# Swap by swap: a minibinder against a CBS domain protein

The target is a CBS domain protein from Hyphomicrobiales.

Target sequence: MTTVQTILNLKGGDVATGDPSLTVGQICARLAEQRIGAIVMTDEQRHVIGIISERDVVRVIAQHGAEVMAEPAGRFMTRTVVTCTRRDTIDELMDMMTRGRFRHVPVVDGGRLVGIVSIGDVVKHRMADIEREAEEIRNYIATA

Starting minibinder: NSAEMARRIREAARAWAERERRLRDDPGGQPELERMERRIILLLPEYAAEVARERAEEEEEEGQ

Co-folded model of the target and the binder:
Amino acid sequence: MTTVQTILNLKGGDVATGDPSLTVGQICARLAEQRIGAIVMTDEQRHVIGIISERDVVRVIAQHGAEVMAEPAGRFMTRTVVTCTRRDTIDELMDMMTRGRFRHVPVVDGGRLVGIVSIGDVVKHRMADIEREAEEIRNYIATA
Amino acid sequence: NSAEMARRIREAARAWAERERRLRDDPGGQPELERMERRIILLLPEYAAEVARERAEEEEEEGQ
């Protein structure tokens, strides 16, 4: 079963981080420039203290108007962040993301941020696992 | 100008909110929502730059 560690080995452990005092506008600029779906807010020890996604920003704009871009991101970030470890399986992550309706899960090791996994990452690798299993069955049948 | 850009962003955000309400629990609808979200995200830095430009012009015109 594919694990979080496997995903990080393939995509890398790089994760966009920021301070909650960054404005919504600065968050938007980073999301746009880096072509990423979320930014993880950390303290100086890289403990996860929040997360803000493209969807979160759009929702805030829909609720408050574009003028909110001058406000600190910390006012709007998700503070109760579900995290995972390198040992978690992609099936466990898919289950967590589906039930919790979140699309990004920070990866922590010893309480410190070491990466991030998106629902796109999980779906991609789950589809690859399914295709591999189907091919193994087909090859078994063909040789029987 | 920034007022026109704000109007376009507001309209896009309103359209997103309507679709999100209908599609939030529909896995098949998520790609459309994500495309709408991405489009709005790309417009916001341009809007911020225009606001900043207009403020600078106002300060220059009101200068000593």

Every structure and outcome here is a computed prediction, and none comes from a measurement.

## Trial 1: arginine in place of both Glu59 and Glu60

With these two arginines, the binder ranks better than the starting design and becomes the running best. Both positions lie near the end of its second helix and make no lasting contact with the target, before or after. Positive charges may ease repulsion within this glutamate-rich stretch, but the interface itself offers no explanation.

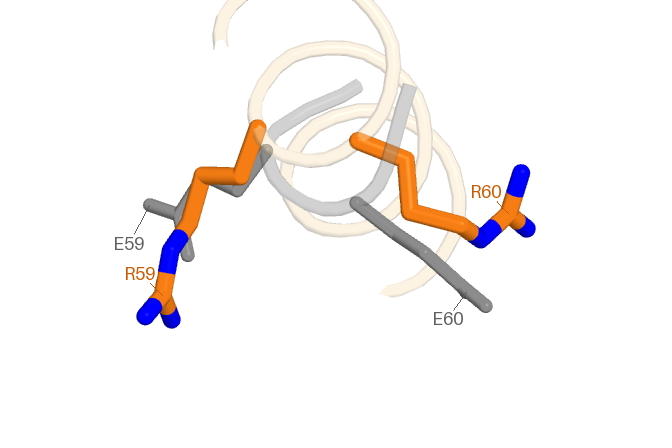
Arginine in place of binder Glu59 and Glu60, with old side chains gray and new ones orange; target residues, blue in other close-ups, are too distant to appear. Each close-up shows one of several predicted models, with close polar atoms joined by dashes; the description keeps to bonds found in a majority of the models.

## Trial 2: glutamine in place of Arg10, glutamate in place of Arg14

This pair of swaps in the binder's first helix underperforms in silico and is dropped. Arg10 hydrogen-bonds to the backbone of target Gln63 and rests against Gly65, whereas glutamine only grazes target Gly65 and Ala66. Position 14 loses its faint contact with target Ala62. Either swap could be responsible.

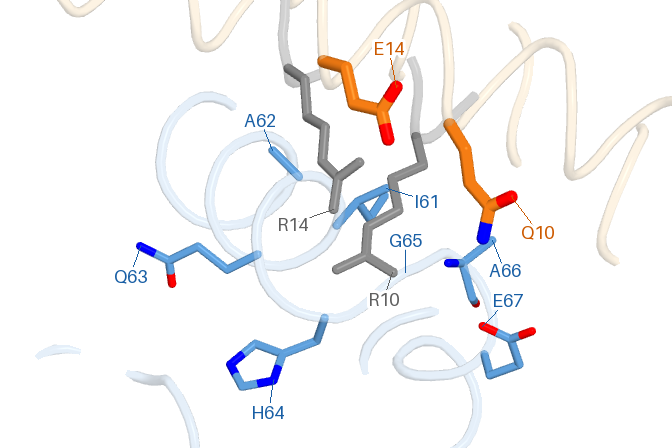
Glutamine in place of binder Arg10 and glutamate in place of Arg14, beside target residues Ile61 through Glu67.

## Trial 3: glycine in place of Glu62

The glycine variant is expected to be a much stronger binder, and it is carried forward. Position 62 sits almost at the binder's C-terminus, where neither residue engages the target. The swap removes another negative charge and allows more backbone flexibility, but the contacts do not explain so large a gain.

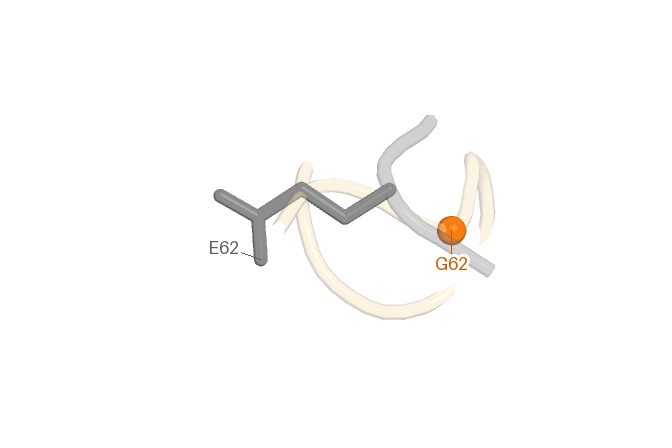
Glycine in place of binder Glu62, with no target residue near enough to show.

## Trial 4: valine in place of Ile9, glutamate in place of Leu42

Together these swaps rank far worse, so the running best stands. Binder Ile9, in the first helix, lies against target Ile61, and binder Leu42, in the second, covers target Ala32. The variant cannot be placed reliably on the target. Shortening one hydrophobic side chain and making the other charged plausibly undermines the nonpolar interface, though their effects cannot be separated.

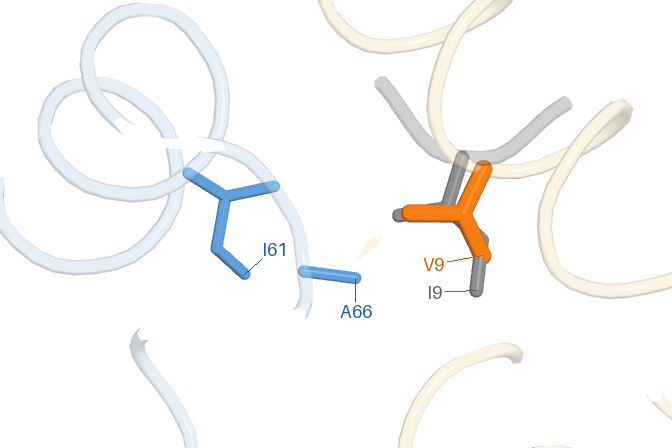
Valine in place of binder Ile9, near target Ile61 and Ala66.

## Trial 5: lysine in place of Ala13, methionine in place of Arg14

The modelled interface deteriorates sharply, and neither swap is kept. In the running best, binder Ala13 nestles against target Ile61 and Ala62, and binder Arg14 also leans on that alanine. No dependable binding arrangement emerges for the variant. A long, charged lysine may not fit where a methyl group sits, although methionine could contribute too.

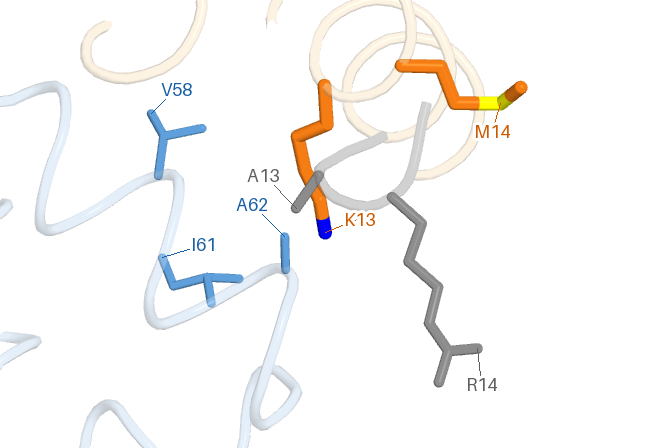
Lysine in place of binder Ala13 and methionine in place of Arg14, with target Val58, Ile61 and Ala62.

## Trial 6: glutamine in place of Asp25, phenylalanine in place of Tyr47

This variant is far inferior by the score and is set aside. Asp25, in the loop between the binder's helices, forms a salt bridge with target Arg101, while binder Tyr47 sits against target Ala66 and Met69. Glutamine removes the charge and phenylalanine removes a hydroxyl group. The variant's position on the target is too uncertain to show which loss matters.

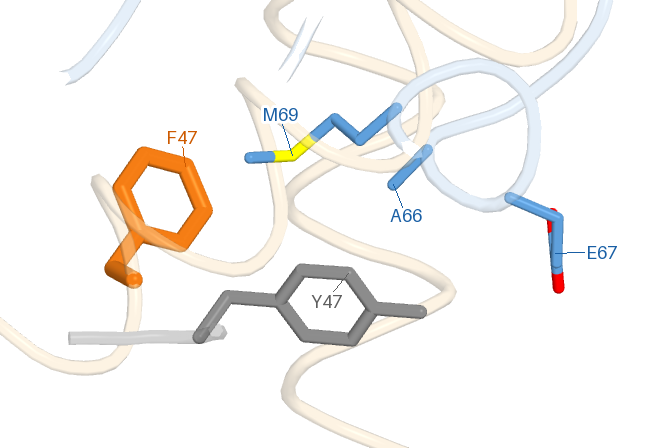
Phenylalanine in place of binder Tyr47, overlaid on the earlier design's pose, with target Ala66, Glu67 and Met69.

## Trial 7: tryptophan in place of Asp25

Tryptophan in the binder's loop ranks far worse, and aspartate stays. The ring lies against target Arg101 but cannot replace the salt bridge. Binder Arg10 also loses its contacts with target Gln63 and His64, and binder Arg14 comes away from target Ala62. A new salt bridge from binder Glu20 to target Arg59 does not compensate. This single swap suggests that the loop position suits a small acid better than a bulky aromatic.

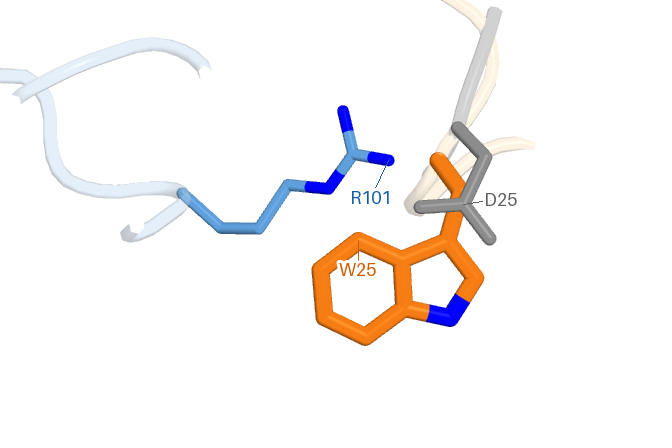
Tryptophan in place of binder Asp25, next to target Arg101.

## Trial 8: tyrosine in place of Leu33, arginine in place of Glu34

These second-helix swaps are expected to give a much weaker binder and are discarded. Binder Leu33 only brushes target Arg55, but binder Glu34 makes a salt bridge with target Arg103. The prediction settles on no trustworthy complex for the variant. Repulsion between facing arginines is a likely cause, though tyrosine's bulk may also interfere.

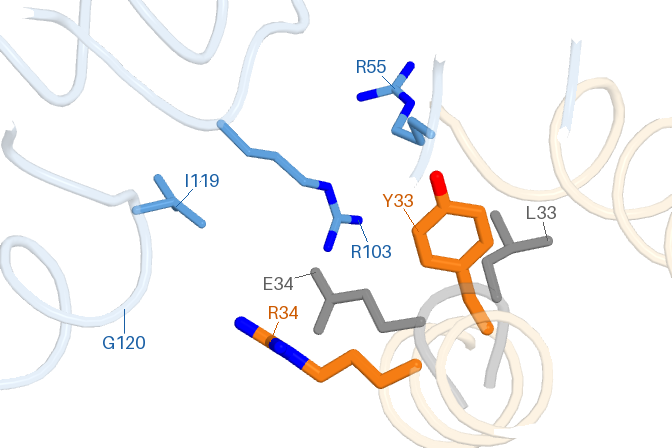
Tyrosine in place of binder Leu33 and arginine in place of Glu34, near target Arg55, Arg103 and Ile119.

## Trial 9: glutamate in place of Pro27, alanine in place of Gly28

This pair outperforms the running best in silico, and both swaps are adopted. They sit at the start of the binder's second helix, where neither the old nor the new residues touch the target consistently in this model. Nearby, binder Gln30 gains a contact with target Arg103. Alanine favors a helix more than glycine does, so a steadier helix is one possible reason.

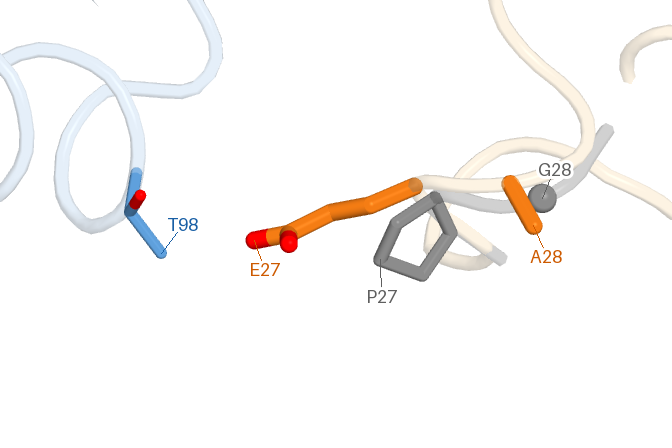
Glutamate in place of binder Pro27 and alanine in place of Gly28, with target Thr98.

## Trial 10: tyrosine in place of Glu20, aspartate in place of Glu34

The combination underperforms by a wide margin in silico and goes no further. Binder Glu20, in the first helix, makes only glancing contact with target Arg59, while binder Glu34 pairs with target Arg103. Aspartate keeps the charge but is one carbon shorter, so it may fall short of its partner. Tyrosine could equally be at fault, and the variant docks too uncertainly to tell.

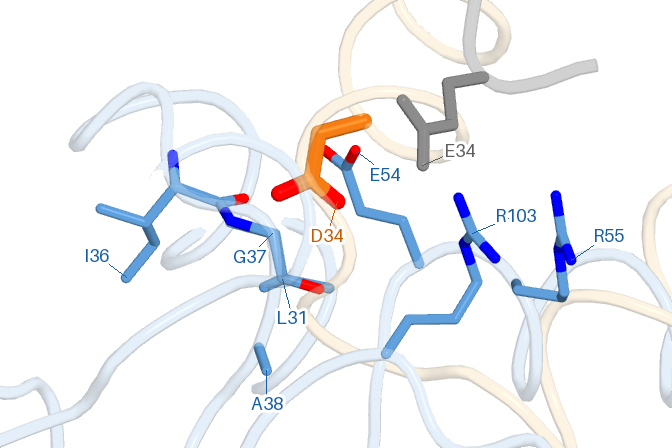
Aspartate in place of binder Glu34, superimposed on the earlier design's pose, near target Glu54, Arg55 and Arg103.

## Trial 11: valine in place of Pro45, aspartate in place of Ala48

The modelled interface improves, making this variant the running best. Binder Pro45 hardly reaches target Ala32, whereas valine settles against target Cys28. At binder position 48, aspartate turns a marginal contact with target Met69 into a firmer one. Binder Ile41 also shifts from target Ala32 to Cys28.

The gain comes even though binder Ile9 loosens from target Ile61 and binder Arg38 loses its hydrogen bond to the backbone of target Leu31. Closer packing may help, as may removing a proline from mid-helix, but neither swap is tested alone.

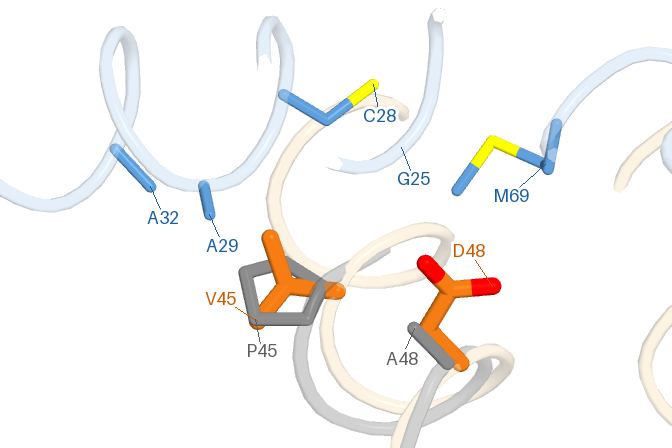
Valine in place of binder Pro45 and aspartate in place of Ala48, with target Cys28, Ala32 and Met69.

## Trial 12: glutamate in place of Arg8, proline in place of Glu27

The result ranks about the same, and the running best is retained. Binder position 8 stays clear of the target with either residue. Binder Glu27 forms a salt bridge with target Arg103 in the current model, and restoring proline removes it, while binder Gln30 gains a hydrogen bond to that arginine. The bridge seems dispensable, perhaps because the new bond offsets it.

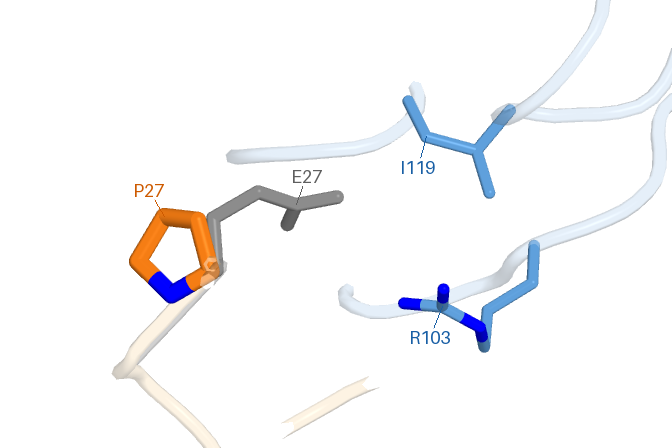
Proline in place of binder Glu27, near target Arg103 and Ile119.

## Trial 13: leucine in place of Arg10

Leucine leaves the design essentially level by the score and is not adopted. Binder Arg10 hydrogen-bonds to the backbone of target Ala62 and Gln63 and lies along His64 and Gly65. Leucine trades all this for nonpolar contact with target Ala62. Those hydrogen bonds may add little because water competes for them, which suggests that losing arginine does not by itself explain trial 2.

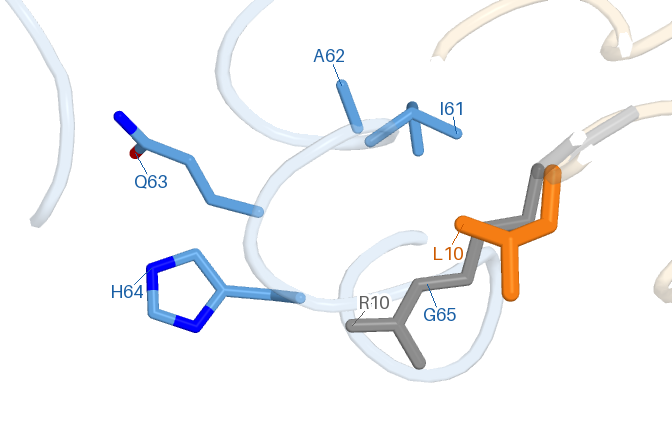
Leucine in place of binder Arg10, beside target residues Ile61 through Gly65.

## Trial 14: leucine in place of Ile9, glutamate in place of Asp25

This variant is expected to be a weaker binder, so both swaps are dropped. Leucine loses the light touch of binder Ile9 on target Ile61, while glutamate keeps the salt bridge to target Arg101 and adds packing against it. Binder Arg10 loses contacts with target Ala62 and His64, as does binder Arg38 with target Arg35. Either new shape might nudge the binder out of position, even with the charges preserved.

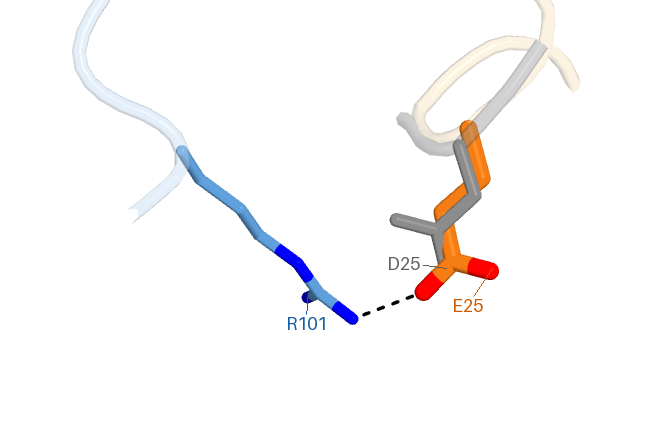
Glutamate in place of binder Asp25, with target Arg101.

## Trial 15: glutamine in place of Arg14, alanine in place of Glu46

The pair performs about equally in silico, and the running best stays. Like binder Arg14, glutamine touches target Ala62 and hydrogen-bonds to its backbone, so this role appears not to need a positive charge. Binder position 46 remains outside the interface. A lost hydrogen bond from binder Arg10 to target Ala62 carries no evident cost.

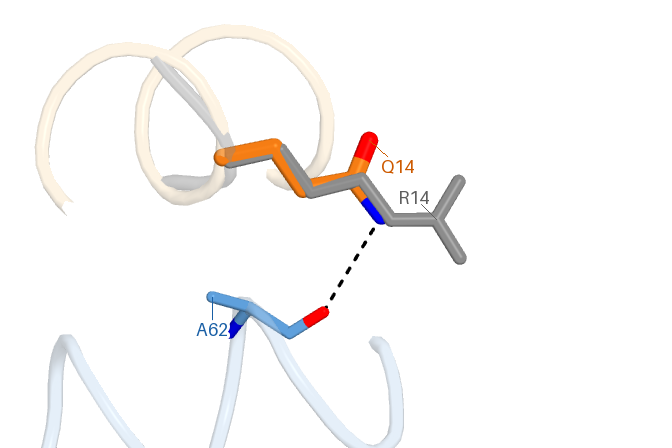
Glutamine in place of binder Arg14, next to target Ala62.

## Trial 16: tyrosine in place of Glu20, aspartate in place of Glu27

These swaps rank far worse and are rejected. Beforehand, binder Glu20 skims target Arg59 and binder Glu27 pairs with target Arg103; afterward, no reliable complex is predicted. Trial 12 tolerates losing that pairing, and tyrosine at position 20 also features in the steep decline of trial 10. Suspicion therefore falls on tyrosine, although no variant isolates it.

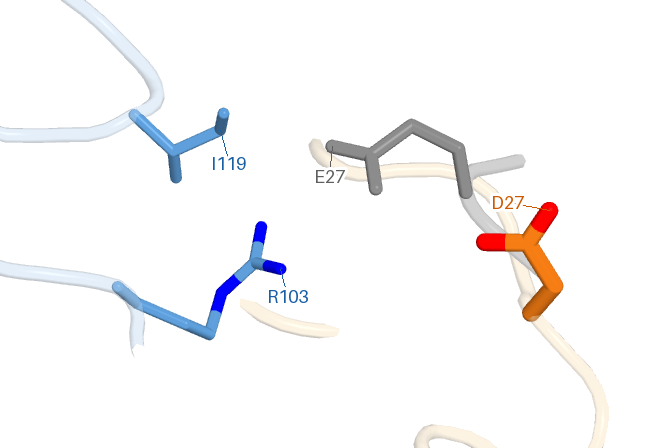
Aspartate in place of binder Glu27, laid over the earlier design's pose, with target Arg103 and Ile119.

## Trial 17: proline in place of Ala13, tryptophan in place of Arg24

The variant is inferior by the score and is not kept. Proline preserves alanine's contacts with target Ile61 and Ala62. Tryptophan rests against target Arg101 and forms a backbone hydrogen bond with it, where arginine scarcely reached. Binder Glu34 and Glu37 gain contacts with target Arg103, but binder Arg10 loses its hold on target Ala62, Gln63 and His64. Proline may distort the first helix enough to outweigh the gains, though tryptophan could share the blame.

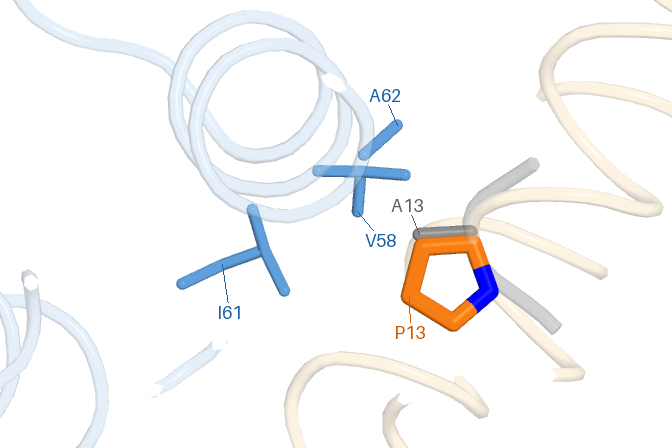
Proline in place of binder Ala13, with target Val58, Ile61 and Ala62.

## The overall best design

The design from trial 11 comes out on top and ranks far better than the start, with a confidently predicted interface. It carries Glu27, Ala28, Val45, Asp48, Arg59, Arg60 and Gly62.

Final sequence: NSAEMARRIREAARAWAERERRLRDDEAGQPELERMERRIILLLVEYDAEVARERAEERREGGQ

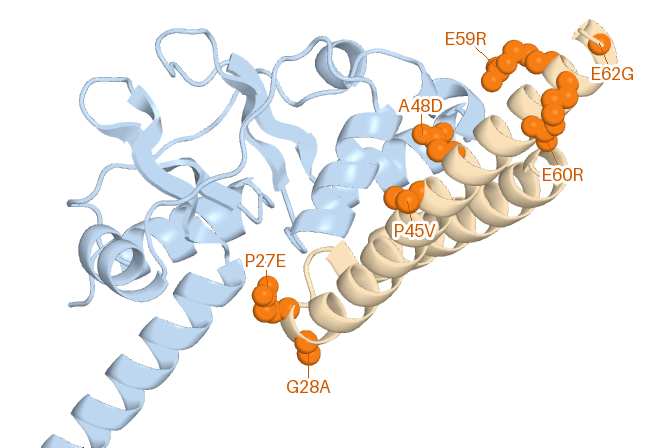
The whole final complex, with the target pale blue, the binder pale orange and side chains that differ from the start as orange spheres.

## What this target wants from a binder

The predictions favor a nonpolar face built from both helices. Binder Ala13, Trp16, Ile40, Ile41, Leu44, Val45 and Tyr47 cover a target surface that includes Cys28, Leu31, Val57, Val58, Ile61, Ala62 and Met69. Position 13 appears to suit a small side chain, and valine at 45 with aspartate at 48 is favored as a pair. Binder Trp16, Ile40, Ile41 and Leu44 are never swapped, so their importance is inferred from contacts alone.

Beside that face, the models favor complementary charges. Binder Asp25 meets target Arg101, binder Glu34 meets target Arg103, binder Glu37 meets target Arg55, and binder Arg38 meets target Glu54. The evidence is most direct for Asp25. Binder positions 10, 14 and 27 are more forgiving, tolerating leucine, glutamine and proline respectively. A less acidic binder tail is also favored, for reasons the contacts do not reveal.

The predictions argue against tryptophan at binder position 25. Paired swaps add more tentative warnings against lysine or proline at 13, tyrosine at 20, glutamate at 42, replacing Ile9, and shortening Glu34 or reversing its charge.